# A nanobody against a Lactiplantibacillus bacteriocin immunity protein

The target is a bacteriocin immunity protein from Lactiplantibacillus, or possibly one domain of it. Its site consists of helical surfaces and a connecting loop.

Target sequence: MCNVKSEVQGIIQDLYQELAPTAANQEIRAALLKAHQQLKQAPQLDHALIKRLTNDVTYNIFTKQLRLTPTENLLVSELLSVSHRLSA

Starting nanobody: EVQLVESGGGLVKPGGSLRLSCAASGFTFSIYNMAWFRQAPGKEREFVSAILYYGDTQYADSVKGRFTISRDNAKNSLYLQMNSLRAEDTAVYYCAALDLWGSNPNNIYWGQGTLVTVSS

Predicted structure:
Amino acid sequence: MCNVKSEVQGIIQDLYQELAPTAANQEIRAALLKAHQQLKQAPQLDHALIKRLTNDVTYNIFTKQLRLTPTENLLVSELLSVSHRLSA
Amino acid sequence: EVQLVESGGGLVKPGGSLRLSCAASGFTFSIYNMAWFRQAPGKEREFVSAILYYGDTQYADSVKGRFTISRDNAKNSLYLQMNSLRAEDTAVYYCAALDLWGSNPNNIYWGQGTLVTVSS
Repeated sequence: MCNVKSEVQGIIQDLYQELAPTAANQEIRAALLKAHQQLKQAPQLDHALIKRLTNDVTYNIFTKQLRLTPTENLLVSELLSVSHRLSA
Repeated sequence: EVQLVESGGGLVKPGGSLRLSCAASGFTFSIYNMAWFRQAPGKEREFVSAILYYGDTQYADSVKGRFTISRDNAKNSLYLQMNSLRAEDTAVYYCAALDLWGSNPNNIYWGQGTLVTVSS
């Protein structure tokens, strides 16, 4: 059974685990934890929550000029892809 | 080869407007997140605005309500409309592209910059 909420939850968990607990990653890791908790509490997938998370992640990559590993890049691109599908 | 070429900078009085352009080549523009940064003399380069490949926009607090980022994927071009300009907006403005689709350890490509001077 295909479930977009489960897909998003998996991406969030994997990205959080891949991002080292450094000062540079702190804001992105905090945003991922917040989104994780909010998704657990909601009966339905909140599209606005995913858009806000995606915007926070990309904002931090730009503002901190982060250099992501290939695995981290892939997970961010998957999050962007899901966010785009939810907006279509 | 990725190339980002900015234009449209110049001298403008406080309260005036300018429109910056960035011509992009060497990559599939429509799938890249794009941004504007600026660097004032003696200061670090700072984030101004971004537009994600699906159209969502982001702005630094200092420019919200005054600047508008946009893109034209058919022309491989990024734009920044700057209104209500202030002296503190004086800087070299850089076009940037975020590379999330490759293994490149440098995630951001930079243009050469275009100078904006806001002065009486």

All structures and binding outcomes here are computer predictions, not measurements. Residues are numbered sequentially along each chain, not by an antibody scheme. Every swap is made in the binder, on the best design so far, called the incumbent.

## CDR2 and CDR3 side by side

With Y53M and P105V, does the binder become less sticky toward the target?

Prediction: No, about equally sticky, so the incumbent stays. Methionine keeps the tyrosine's packing against target Leu80 and His84 but loses its hydrogen bond to the Leu80 backbone, suggesting that bond is dispensable. Binder position 105 only grazes the target either way.

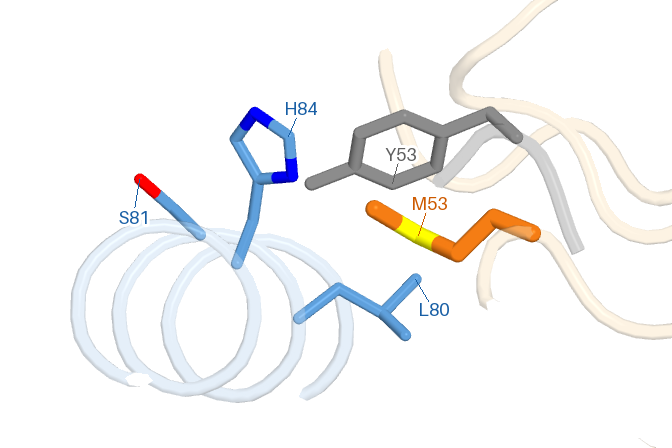
Y53M beside target Leu80, Ser81 and His84, with the old side chain gray, the new one orange and target residues blue. Only one of the repeated predictions is pictured each time, with dashes for its possible hydrogen bonds; the text counts only contacts that most of the models share.

Compared with the incumbent, does the mutant with Y53F and N107K have improved binding?

Prediction: No, binding declines. Phenylalanine lacks the hydroxyl for bonding to target Leu80, and lysine brings a positive charge where asparagine brushes target Arg67. Repulsion is plausible, but the mutant cannot be placed reliably.

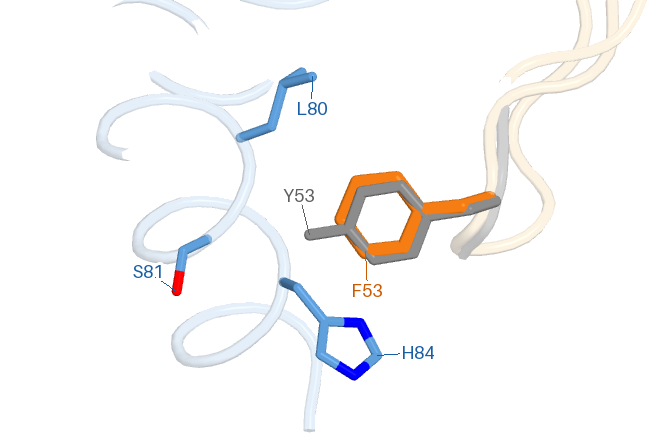
Y53F near target Leu80, Ser81 and His84.

Does binding get worse or better with D56G and N106I?

Prediction: Worse, most likely. The swaps remove the groups that form a salt bridge to target Lys51 and a hydrogen bond to target Arg67, respectively. Either loss could matter, and the new arrangement is uncertain.

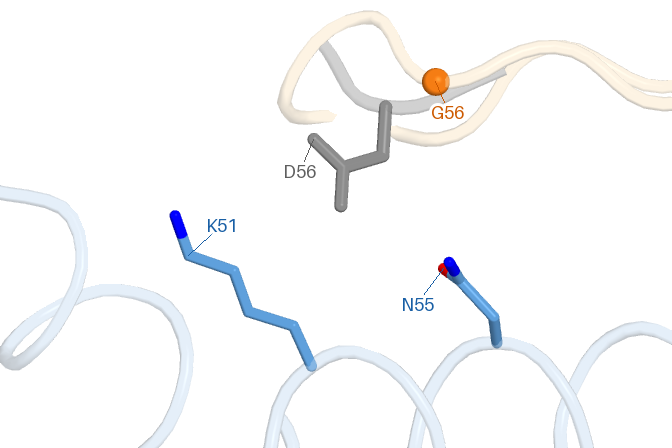
D56G near target Lys51 and Asn55.

If Y53F and L100D go into the binder, is the complex more or less stable?

Prediction: Less stable. Besides the lost tyrosine hydroxyl, a leucine resting on target Val76 becomes a short, charged residue, probably a poor partner for valine. No dependable structure shows which swap is responsible.

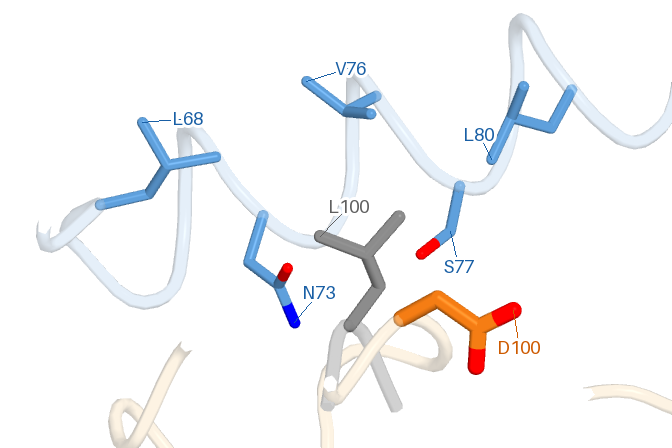
L100D among target Asn73, Val76, Ser77 and Leu80.

Do Y53W and N107S make the binder less sticky?

Prediction: No, about equally sticky, and the starting design remains the incumbent. Tryptophan keeps contact with target His84 but gives up Leu80, while serine hydrogen-bonds to the target's Leu68 backbone. Binder Asn33 and Arg45 gain bonds to target Thr58 and Gln65, so gains may offset losses.

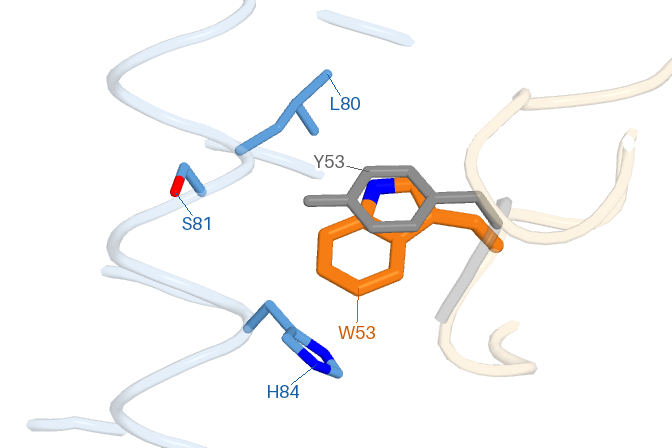
Y53W beside target Leu80, Ser81 and His84.

## Around target Asn73 and Thr58

Does W101Y improve binding over the incumbent?

Prediction: Yes, binding improves, and this mutant becomes the incumbent. In CDR3, Trp101 lies against target Ser77, whereas the smaller tyrosine merely skims target Asn73. These contacts do not explain the gain.

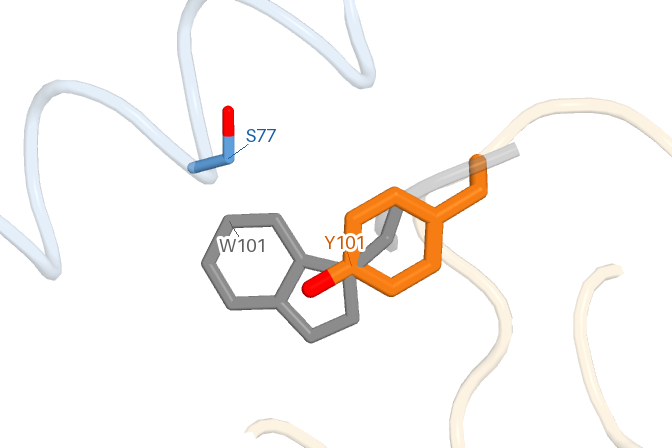
W101Y next to target Ser77.

Is binding worse or better with N107R?

Prediction: Far worse, most likely. In this incumbent, Asn107 rests on target Leu68 and hydrogen-bonds to Asn73, while arginine hardly engages either. Binder Leu100 and Trp110 also lose packing on target Asn73 and Gln65. A long, positive side chain seems to unsettle this region.

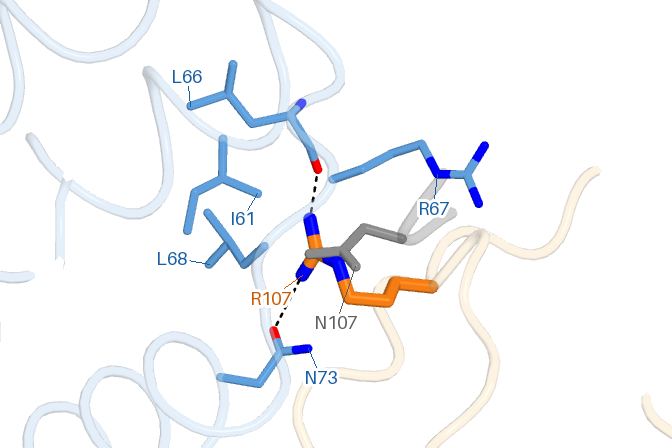
N107R among target Arg67, Leu68 and Asn73.

With Q58Y and Y101T in the binder, is the complex more or less stable?

Prediction: Much less stable. Gln58 in CDR2 hydrogen-bonds to target Thr58 and the Asn55 backbone and leans on Tyr59, a network that a bulky ring probably cannot reproduce. Binder Tyr101 has little contact to lose, but without a trustworthy mutant structure neither swap can be singled out.

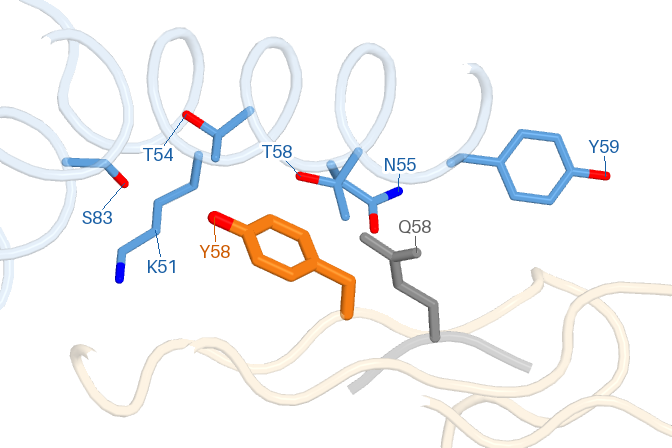
Q58Y beside target Asn55, Thr58 and Tyr59.

## Target Phe62 and the neighboring helix

Does the binder lose stickiness with A35L and I108Y?

Prediction: No, it becomes stickier, and both swaps carry forward. Leucine in CDR1 meets target Phe62 as alanine does, while tyrosine in CDR3 trades isoleucine's packing on target Phe62 and Gln65 for glancing contacts. Binder Leu52 and Gln58 gain contact with Phe62 as binder Phe37 loses it, and binder Arg45 bonds to Gln65. The gain may reflect this wider rearrangement.

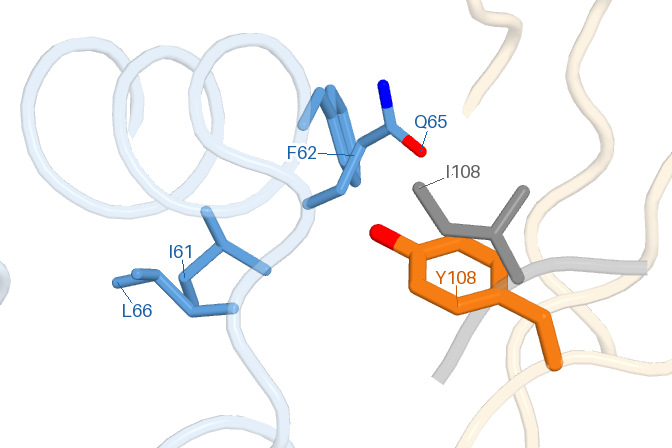
I108Y near target Ile61, Phe62, Gln65 and Leu66.

Against the incumbent, do D99T and L100E improve binding?

Prediction: No, binding declines. Binder position 99 only brushes target Asn73 either way. Glutamate gains hydrogen bonds to target Asn73 and Ser77 but loses leucine's packing on Asn73. Those bonds may not repay the cost of partly burying a charge.

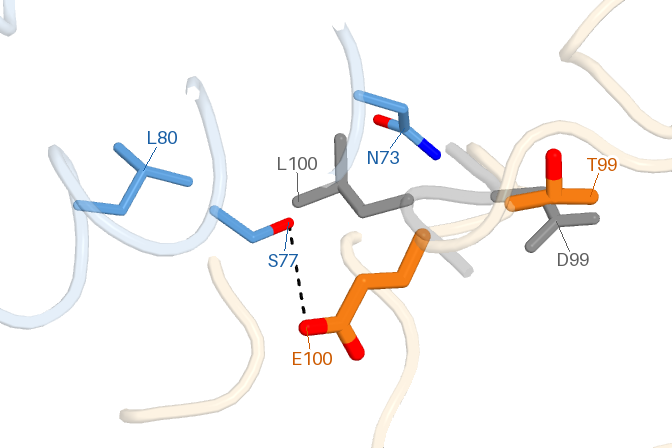
L100E and D99T near target Asn73, Ser77 and Leu80.

## Target His84 and the Arg67 loop

Do Y54S and N107I make binding worse or better?

Prediction: Far worse, most likely. Tyr54 in CDR2 covers target Leu80 and His84, but serine reaches only His84. Isoleucine loses asparagine's hold on target Arg67 and Leu68, and binder Asn106 shifts its hydrogen bond from Arg67 to the Leu68 backbone. Two separate patches appear to suffer.

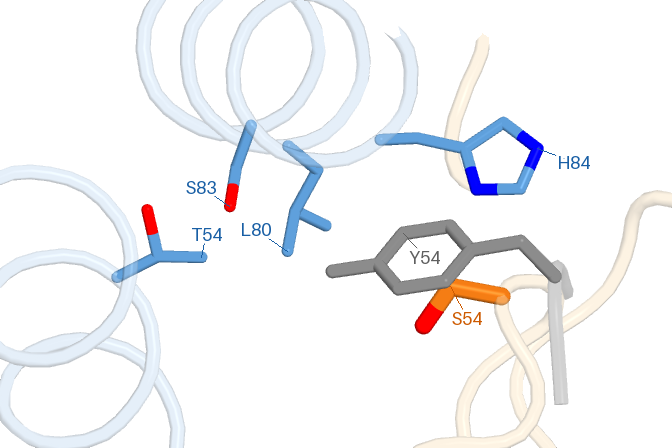
Y54S beside target Leu80 and His84.

If L35A and N106E go in, is the complex more or less stable?

Prediction: More stable, giving a new incumbent. Glutamate turns a hydrogen bond with target Arg67 into a salt bridge. The restored alanine still touches target Phe62, and binder Phe37 regains its contact there. Charge pairing is an attractive explanation, though either swap may contribute.

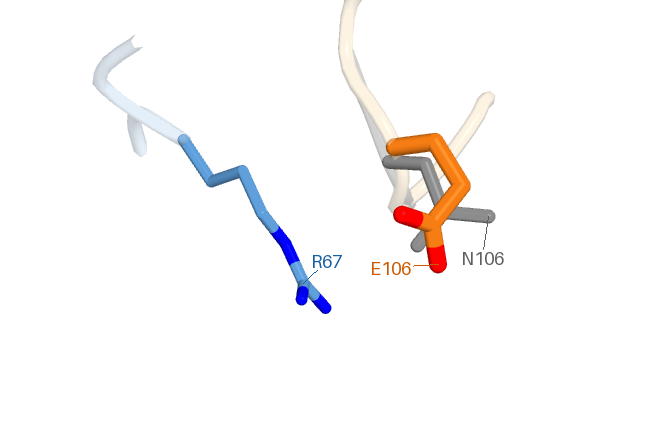
N106E next to target Arg67.

With Y54S and E106N, does the binder become less sticky?

Prediction: Yes, much less sticky. Serine gives up the ring's packing on target Leu80 and His84, and neutral asparagine forfeits the salt bridge to target Arg67. New hydrogen bonds from binder Tyr53 and Tyr108 to the target backbone apparently cannot compensate.

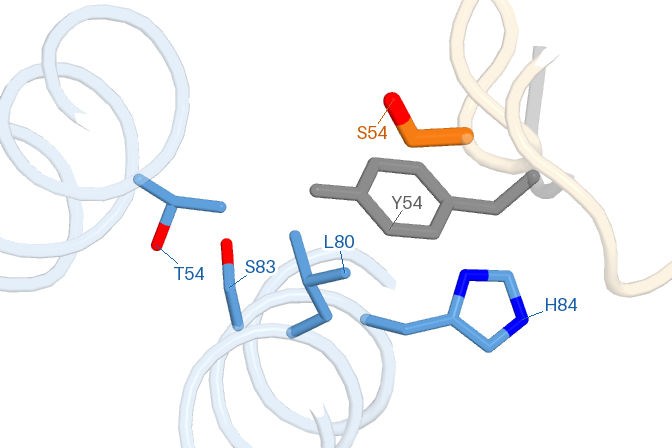
Y54S near target Thr54, Leu80, Ser83 and His84.

Compared with the incumbent, is binding improved by Y54S and E106D?

Prediction: No, binding declines. Serine again loses the aromatic packing, but aspartate preserves the salt bridge to target Arg67. This mutant differs from the previous one only at position 106 and falls less far, which suggests that the negative charge helps.

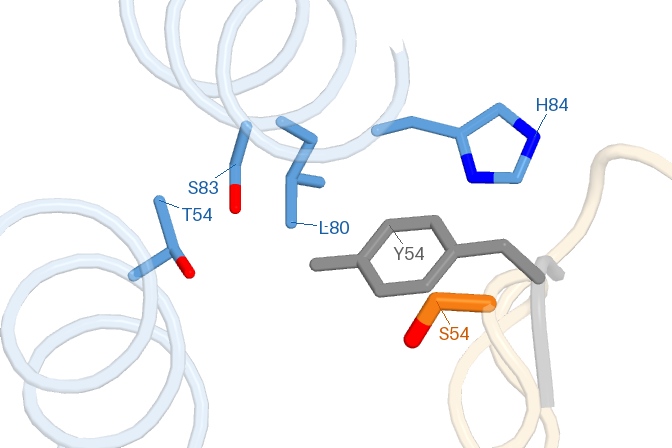
Y54S with target Leu80, Ser83 and His84.

## Around target Ile61 and Val76

Does binding get worse or better with N33S and Y108F?

Prediction: Better, most likely, and both swaps join the incumbent. Phenylalanine loses tyrosine's hydrogen bond to the target's Ile61 backbone but packs against Ile61 and Gln65 as well as Phe62. A nonpolar ring may suit this largely hydrophobic patch. Position 33 in CDR1 makes only faint contact either way, though its contribution is not isolated.

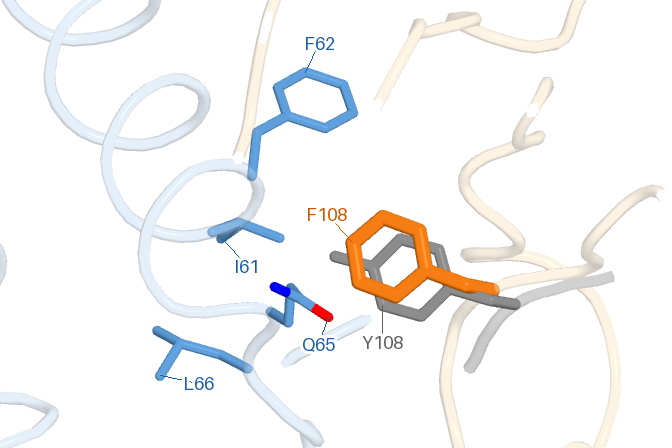
Y108F among target Ile61, Phe62, Gln65 and Leu66.

Do L100F and E106T leave the complex more or less stable?

Prediction: Less stable. Phenylalanine keeps leucine's contacts with target Asn73, Val76 and Ser77 and adds Ile61 and Leu80, but threonine loses the salt bridge to target Arg67. The lost charge may outweigh the extra packing, or the ring itself may fit poorly.

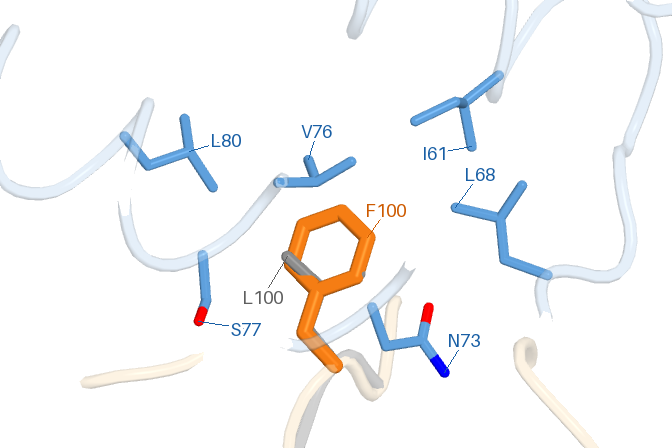
L100F among target Ile61, Asn73, Val76, Ser77 and Leu80.

## The whole interface

The best design carries N33S, W101Y, N106E and I108F relative to the start. It is predicted to bind far better, and its interface is modelled with confidence.

Final sequence: EVQLVESGGGLVKPGGSLRLSCAASGFTFSIYSMAWFRQAPGKEREFVSAILYYGDTQYADSVKGRFTISRDNAKNSLYLQMNSLRAEDTAVYYCAALDLYGSNPENFYWGQGTLVTVSS

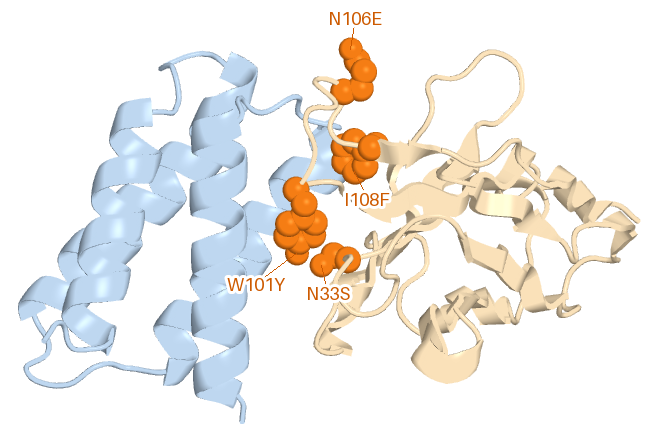
The final complex, with the target pale blue, the binder pale orange and side chains that differ from the start as orange spheres.

The predictions favor a binder that surrounds target Phe62 with nonpolar side chains, here Ala35, Phe37, Phe47, Ala50, Leu98 and Phe108. Against target Leu80 and His84, they favor keeping binder Tyr54, while position 53 appears to tolerate methionine or tryptophan. Tyrosine is preferred to tryptophan at binder position 101, for reasons the contacts leave unclear.

The favored polar contacts are an acidic residue at binder position 106 facing target Arg67, binder Asn107 bonding to target Leu68 and Asn73, and binder Gln58 bonding to target Asn55 and Thr58.

The clearest thing to avoid in the binder is arginine at 107. On the weaker evidence of paired swaps, the predictions also disfavor lysine or isoleucine there, serine at 54, tyrosine at 58, and an acidic replacement for Leu100.